Q: The target is an mRNA interferase, with this sequence: MQIRRGDIYYADLSPVVGSEQGGVRPVLVIQNDVGNRHSPTVICAAITSRMNKAKLPTHVEIDAKRYRIVKDSVVLLEQIRTIDKQRLKDYVCRVDKELMRKVDEALCVSLMLHT

The starting binder is an antibody Fv: VH: EVQLVESGGGLVQPGGSLRLSCAASGFEFRLKNMNWVRQAPGKGLEWVGEIHIWFPDVTTHYAESVKGRFTISRDDSKNSLYLQMNSLKTEDTAVYYCARDSTRSVSASPSEISGNPWGQGTTVTVSS VL: DIVMTQTPLSLSVTPGQPASISCKSSQSDDLGLLDTYLNWVLQKPGQSPQRLIYEVSNRSSGVPDRFSGSGSGTDFTLKISRVEAEDVGVYYCMQSFRGLTFGQGTKLEIK

Predicted structure:
């Protein structure tokens, strides 16, 4: 099975501590596709539909009208994890290039990367 | 091995009700979108409705021909999908199938990958 | 709403000859996601449906390599390189992006 950057999968993110997002939930694959093909691990960002806190510049919204999801959601680019591929479960969908461009910008903010 | 077993079909008069069940095994049921599909005698496959998952939310959608009369529900603790059919009409006569979402899974076992996402069907006859 | 249109609706094929079934959707999704959610389903006489092809071109386990799927956008094709007697049945294309939408079905017969 080929994992690609921009894929959304369910993943088991437990155990977690404090404000980290845990449990079985959707994640966005943000790792480059060379790593996705060759590494036993992937780098991902958590997704949540429960955003009742102040919005951060590291948050990227996902519109439920455009994707095969139930409810508007947010990618949390401040909650990045490297996980074993065995933690990935079902594929949900792949997001488009425009959304991934916003993800790239949010990653730069999150990691203090130059433009 | 993936199994989907429908039950609860039978003969019922117009205006009556039936509840269909679909028992699932061999895969992680709580992660799968599920569908009901029917096939009238001598006809093609017709979608009835879906139950769509996006943690922690669940929503249902229905074909216009059944909207307001049929209700889909699930019980993840029992690995079961349900179809409550009310105000049945003769045109609801069909074999009813449950079908799981066919999307790929990274951690799926070989038996989960090879399993047919369709059940065997249960027959509903609506006749006076 | 997406409408899936199959052609032909009936095929009569001599064993060993190829067969081809076309499936066209009434609209391309804006995001090209039908390439992920286009399936082919076979219903053999007296049996429940079984999945043949998922994601346009991926064969389900146990499906012979004489079956192949292709296409993109709104146009999809199922090909059988050499038809065998066991291939008789009704073939449906199916989108699974939002709900399920089936084509009308193509009945394949031997002769």
């Amino acid at each position: 099975m080929q994992i690609r950057r921009g894929d959304i999968y369910y993943a088991d993110l437990s155990p977690v501590v404090g404000s980290e997002q845990g449990g079985v939930r959707p994640v966005l694959v943000i790792q480059n596709d060379v790593g996705n093909r060759h590494s036993p691990t992937v780098i991902c960002a958590a997704i949540t539909s429960r955003m009742n806190k102040a919005k951060l510049p590291t948050h990227v919204e996902i519109d439920a009208k455009r994707y095969r999801i139930v409810k508007d959601s947010v990618v949390l680019l401040e909650q990045i994890r490297t996980i074993d591929k065995q933690r990935l479960k079902d594929y949900v969908c792949r997001v488009d290039k425009e959304l991934m461009r916003k993800v790239d910008e949010a990653l730069c903010v999150s990691l203090m990367l130059h433009t | 091995e993936v199994q989907l077993v429908e039950s609860g079909g039978g003969l019922v008069q117009p205006g009556g009700s039936l509840r269909l069940s679909c028992a699932a095994s061999g895969f992680e049921f709580r992660l799968k979108n599920m569908n009901w599909v029917r096939q009238a005698p001598g006809k093609g496959l017709e979608w009835v409705g879906e139950i769509h998952i996006w943690f922690p939310d669940v929503t249902t959608h229905y074909a216009e021909s059944v909207k307001g009369r049929f209700t889909i529900s699930r019980d993840d603790s029992k690995n079961s999908l349900y179809l409550q059919m009310n105000s049945l009409k003769t045109e609801d006569t069909a074999v009813y199938y449950c079908a799981r979402d066919s999307t790929r899974s990274v951690s799926a076992s070989p038996s989960e990958i090879s399993g047919n996402p369709w059940g065997q069907g249960t027959t509903v006859t609506v006749s006076s | 709403d997406i409408v899936m249109t199959q052609t032909p609706l009936s095929l009569s094929v001599t064993p060993g000859q190829p067969a081809s079934i076309s499936c066209k959707s009434s609209q391309s999704d804006d995001l090209g996601l039908l390439d992920t959610y286009l399936n082919w389903v076979l219903q053999k006489p007296g049996q429940s449906p079984q999945r043949l092809i998922y994601e346009v071109s991926n064969r389900s386990s146990g499906v012979p390599d004489r079956f192949s799927g292709s296409g993109s956008g709104t146009d999809f094709t199922l090909k059988i390189s050499r038809v065998e007697a066991e291939d008789v049945g009704v073939y449906y294309c199916m989108q699974s992006f939002r709900g399920l939408t089936f084509g009308q079905g193509t009945k394949l017969e031997i002769k």

Where do they meet?

A: Numbering runs sequentially along each chain; binder residues are marked VH or VL, and the rest are the target's. VH Trp54 sits among the strand residues Ile8, Pro26, Val70 and Val92. CDR-H1 meets the loop bearing Lys89 and Asp90, while CDR-H3 reaches Tyr91 and the target's N-terminus. VL mainly covers the loop from Ala64 to Arg68. The structures, and every verdict on whether binding improves, worsens or holds, come from computation rather than measurement.

Q: What does VH V106P do?

A: The valine, in CDR-H3, touches Met1, Ile3, Tyr9 and Leu88 and shares a backbone hydrogen bond with Lys89. Proline brings a predicted gain, making this variant the current lead. It keeps Ile3, Tyr9 and Leu88 but gives up Met1 and the hydrogen bond, and contacts from VH Glu28 to Lys89 and VH Ser105 to Asp90 lapse. Its ring may stiffen the loop enough to outweigh those losses.

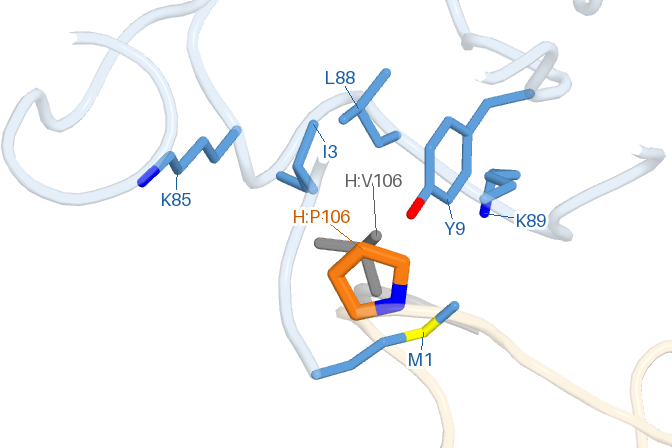
VH V106P near Ile3, Tyr9 and Leu88, with the old side chain gray, the new one orange and target residues blue. In every panel, a dashed line is a polar contact in that particular model; the discussion ignores those that don't recur across predictions.

Q: And VH H52R, in CDR-H2?

A: The histidine only grazes Arg68 and Val70. Predicted affinity holds about level, so the current lead stays. Arginine brushes the same residues plus Ile69, suggesting that neither side chain contributes much.

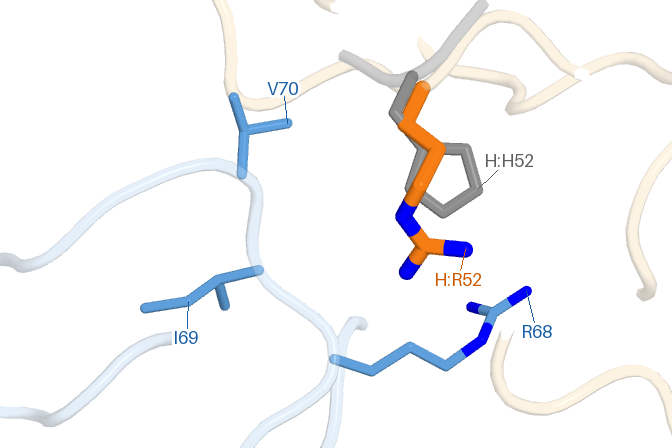
VH H52R beside Arg68, Ile69 and Val70.

Q: What about VH P106W?

A: The proline rests against Ile3, Tyr9 and Leu88. Tryptophan comes out behind in the prediction. It reaches Met1 and Lys85 and retains Ile3 and Leu88, but leaves Tyr9. This patch probably suits a compact side chain, and any stiffening from proline is gone.

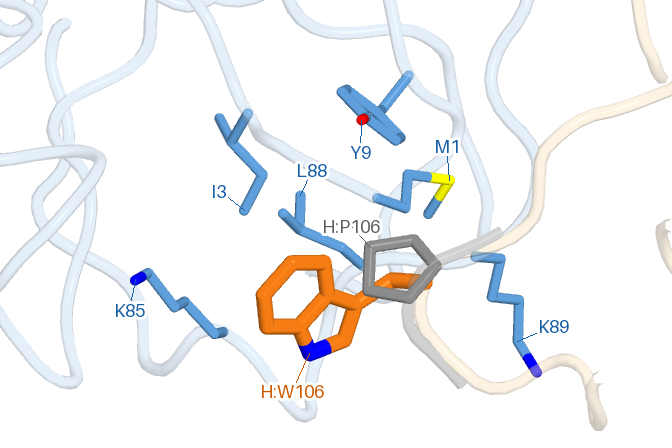
VH P106W among Met1, Ile3, Tyr9, Lys85 and Leu88.

Q: How does VH L31I fare?

A: This CDR-H1 leucine lies against Tyr10 and Lys89. The prediction is essentially unchanged, and leucine stays. Isoleucine touches Lys89 and Asp90, while VH Phe55 trades its Tyr10 contacts for Arg25. Either aliphatic shape seems able to cover the Lys89 loop.

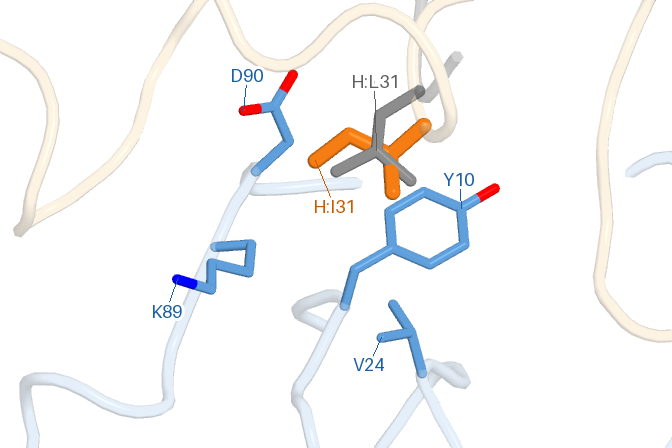
VH L31I with Tyr10, Lys89 and Asp90.

Q: What happens with the charge reversal VH R104E?

A: The CDR-H3 arginine lies along Met1 and Tyr91 and pairs its backbone with that of Tyr91, close to the similarly charged Arg94. Predicted affinity falls. Glutamate makes no lasting contact, and VL Arg98 loses hydrogen bonds to the backbone of Ala64 and Tyr67. The arginine's contacts apparently matter more than any repulsion from Arg94.

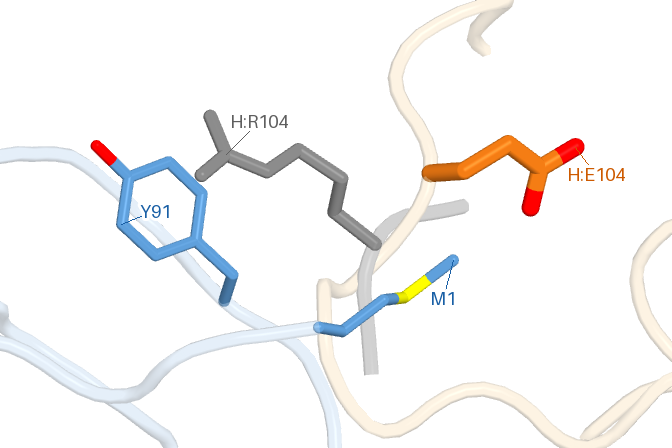
VH R104E beside Met1 and Tyr91.

Q: And VH F55L?

A: The phenylalanine, in CDR-H2, touches Tyr10 and Val24, with a hydrogen bond from its backbone to Tyr10. This variant comes out ahead in the prediction and becomes the current lead. Leucine keeps both interactions with Tyr10, and VH Leu31 now reaches Asp90. A smaller hydrophobic side chain may let the neighbouring loops settle more comfortably against the target.

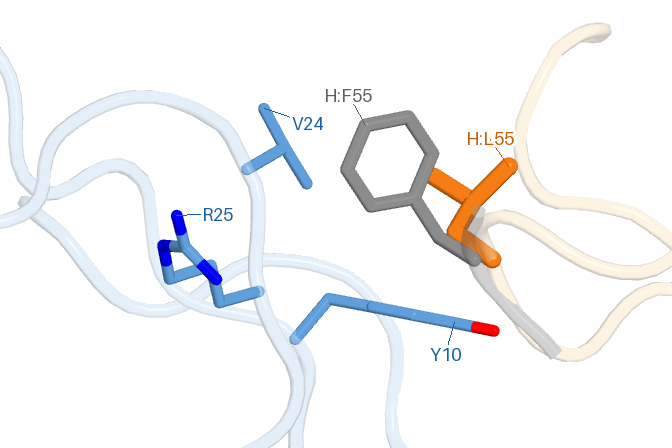
VH F55L near Tyr10, Val24 and Arg25.

Q: What does VH P56Y do next door?

A: The proline makes only glancing contact with Ser49. The result is a large predicted loss. Tyrosine merely brushes Val24, while VH Leu55 shifts from Tyr10 toward Pro26 and Thr48. The proline's likely role is to shape CDR-H2, which would make it important despite touching so little.

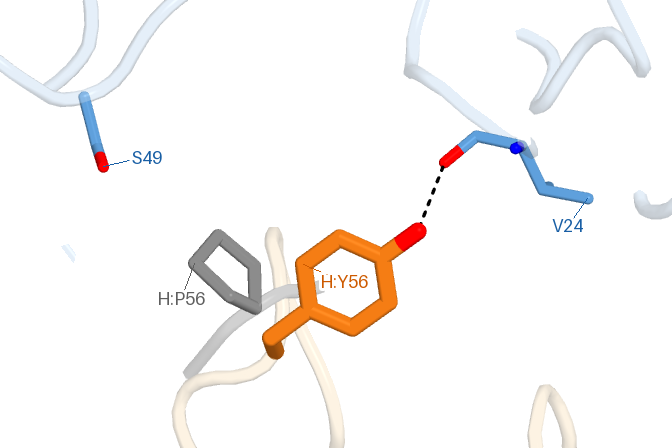
VH P56Y with Val24 and Ser49.

Q: How about VH L31H?

A: In the current lead, the leucine touches Tyr10, Lys89 and Asp90. The histidine variant is expected to be a weaker binder. Its ring leaves those partners for Val24, and added contacts from VH Trp54 and VH Leu55 do not compensate. Since isoleucine is tolerated, the position seems to favor an aliphatic group that stays against Lys89 and Asp90.

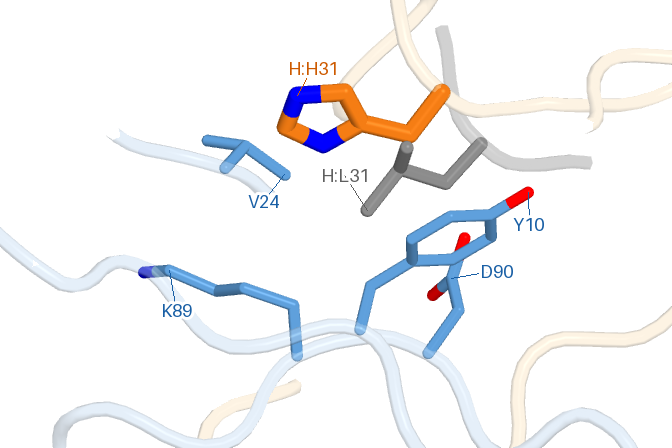
VH L31H among Tyr10, Val24, Lys89 and Asp90.

Q: What comes of VH W54I?

A: The tryptophan nestles among Ile8, Pro26, Ile47, Ile69, Val70 and Val92 and hydrogen-bonds to Ser73. With isoleucine, the Fv is far less likely to bind, by the model. No reliable placement emerges, so the new contacts are unknown. Isoleucine is presumably too small for this hydrophobic pocket, and its side chain cannot supply the hydrogen bond.

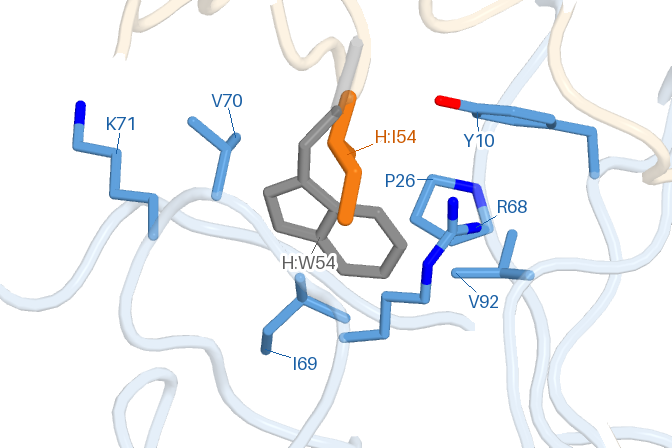
VH W54I with Pro26, Ile69, Val70 and Val92.

Q: And VH D57K?

A: This CDR-H2 aspartate forms a salt bridge with Lys71 and a hydrogen bond with Ser49. The substitution gives a predicted loss. Lysine forfeits both and puts a positive charge near Lys71, probably turning attraction into repulsion.

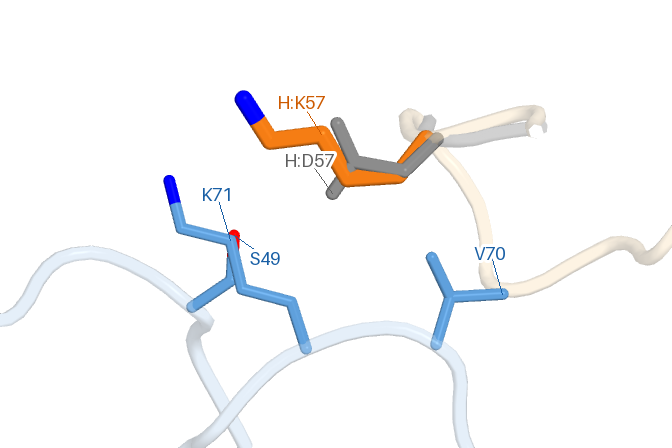
VH D57K near Ser49, Val70 and Lys71.

Q: On the other chain, what does VL L34G do?

A: This CDR-L1 leucine has no consistent partner on the target. Predicted affinity rises, and the variant takes over as the current lead. Glycine only skims Arg94 and Asp96, but VL Leu33 now lies against Arg66 and Tyr67 and pairs its backbone with that of Arg66. VL Tyr37 loses its hydrogen bond to Val92. Glycine's small size and backbone freedom may let the loop rearrange and bring its neighbour into play.

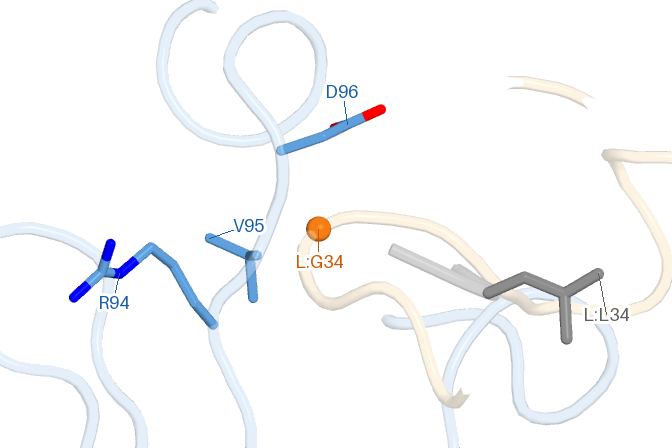
VL L34G near Arg94, Val95 and Asp96, with the old binder laid onto the new pose.

Q: What about VH R104K?

A: The arginine still touches Met1 and Tyr91 near Arg94, now with a further hydrogen bond to Tyr91. Lysine comes out about even in the prediction and is not carried forward. It preserves the packing and backbone pairing, but has neither the extra bond nor the close approach to Arg94. Those differences may be minor or may cancel.

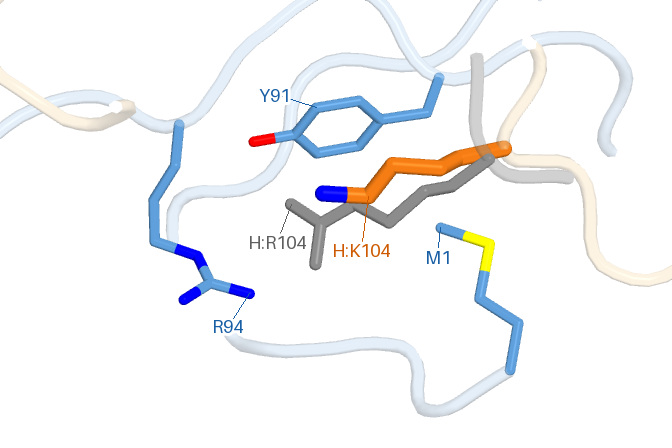
VH R104K beside Met1, Tyr91 and Arg94.

Q: And VH R104M?

A: This replaces the same arginine, against Met1 and Tyr91, with an uncharged chain. Predicted affinity falls. Methionine keeps only the backbone bond to Tyr91, and VL Leu33 loses its bond to Arg66. Taken with glutamate and lysine, this suggests that a long, positive side chain holds the packing best, though the contacts do not explain why the charge would help.

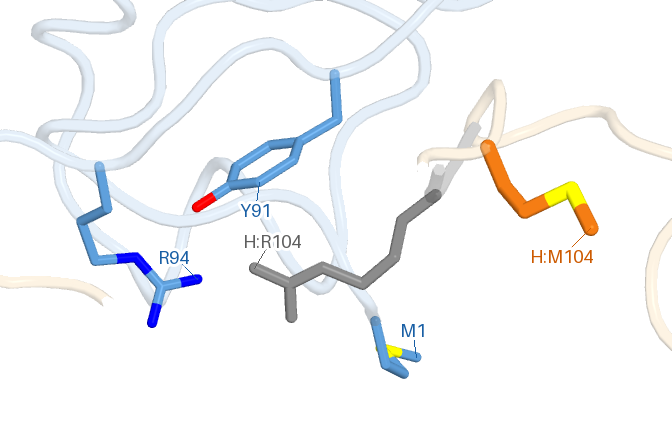
VH R104M with Met1, Tyr91 and Arg94.

Q: How does VL S96I turn out?

A: The serine, in CDR-L3, hydrogen-bonds to Arg68 through its backbone. This variant is expected to bind more weakly. Isoleucine just grazes Arg68 without that bond, while VL Leu33 lets go of Arg66 and VL Asp35 loses its bond to Arg94. A bulky, branched side chain probably displaces both VL loops.

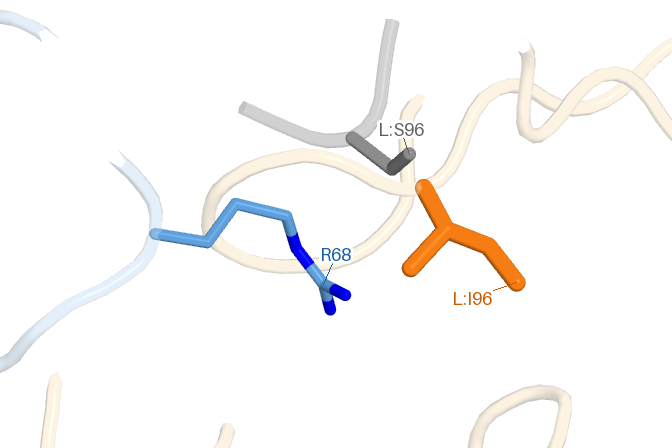
VL S96I beside Arg68.

Q: What does VL D35N change?

A: The CDR-L1 aspartate touches Tyr91 and hydrogen-bonds to it and to the backbone of Arg94. Predicted binding is much the same, so the current lead stands. Asparagine holds no persistent contact, which suggests that those interactions are dispensable.

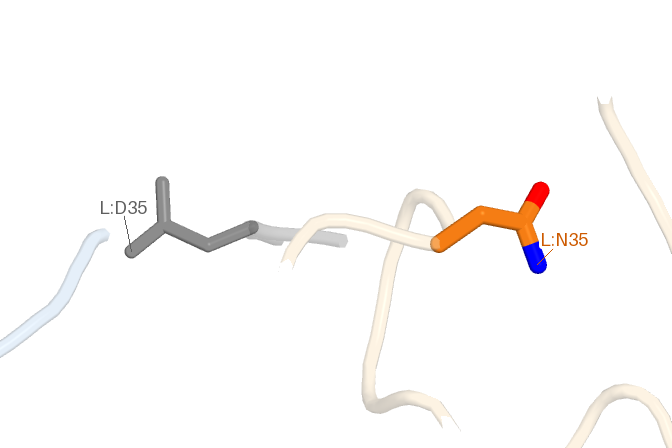
VL D35N, with the old binder laid onto the new pose and no target residue close enough to draw.

Q: And VL D35R?

A: It replaces the same aspartate, with its links to Tyr91 and Arg94. The variant comes out behind in the prediction. Arginine finds no stable partner, but neither does asparagine, so the cause probably lies elsewhere. VL Leu33 loses its backbone bond to Arg66 and VL Phe97 its contact there, hinting that the added bulk or charge unsettles the nearby loops.

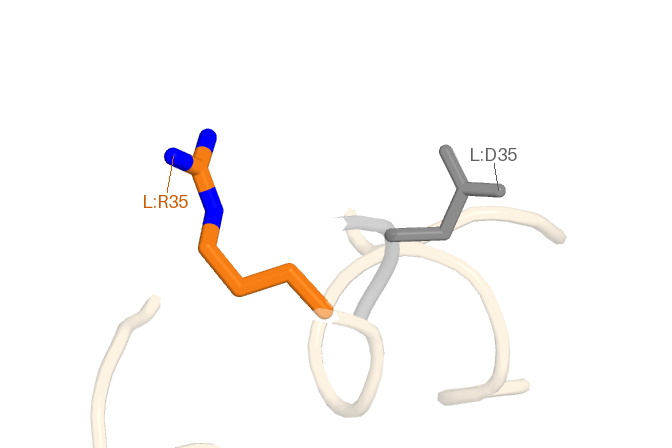
VL D35R, with the old binder laid onto the new pose and no target residue within drawing range.

Q: Which variant is best overall?

A: The one carrying VH V106P, VH F55L and VL L34G: VH: EVQLVESGGGLVQPGGSLRLSCAASGFEFRLKNMNWVRQAPGKGLEWVGEIHIWLPDVTTHYAESVKGRFTISRDDSKNSLYLQMNSLKTEDTAVYYCARDSTRSPSASPSEISGNPWGQGTTVTVSS VL: DIVMTQTPLSLSVTPGQPASISCKSSQSDDLGLGDTYLNWVLQKPGQSPQRLIYEVSNRSSGVPDRFSGSGSGTDFTLKISRVEAEDVGVYYCMQSFRGLTFGQGTKLEIK

It is expected to be a far stronger binder than the start, although confidence in its modelled interface is moderate.

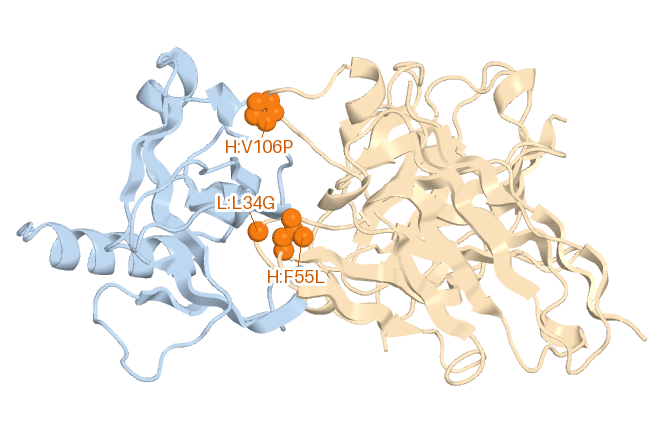
The whole final complex, with the target pale blue, the binder pale orange and the side chains that differ from the start as orange spheres.

Q: What does this target want from a binder?

A: The predictions favor an interface built around CDR-H2: VH Trp54 filling the hydrophobic pocket, VH Pro56 probably shaping the loop, and acidic VH Asp57 facing Lys71. Around that core they prefer leucine to phenylalanine at VH 55, an aliphatic side chain at VH 31, arginine or lysine at VH 104, and compact proline at VH 106. On the other chain they favor small residues, VL Gly34 and VL Ser96, which appear to let the loops meet Arg66 through Arg68. VH 52 tolerates arginine and VL 35 asparagine, without predicted benefit.

They weigh most heavily against replacing VH Trp54 with a smaller aliphatic residue or VH Pro56 with a bulky aromatic one. They also disfavor positive charge at VH 57 or VL 35, histidine at VH 31, an acidic or neutral chain at VH 104, and added bulk at VH 106 or VL 96.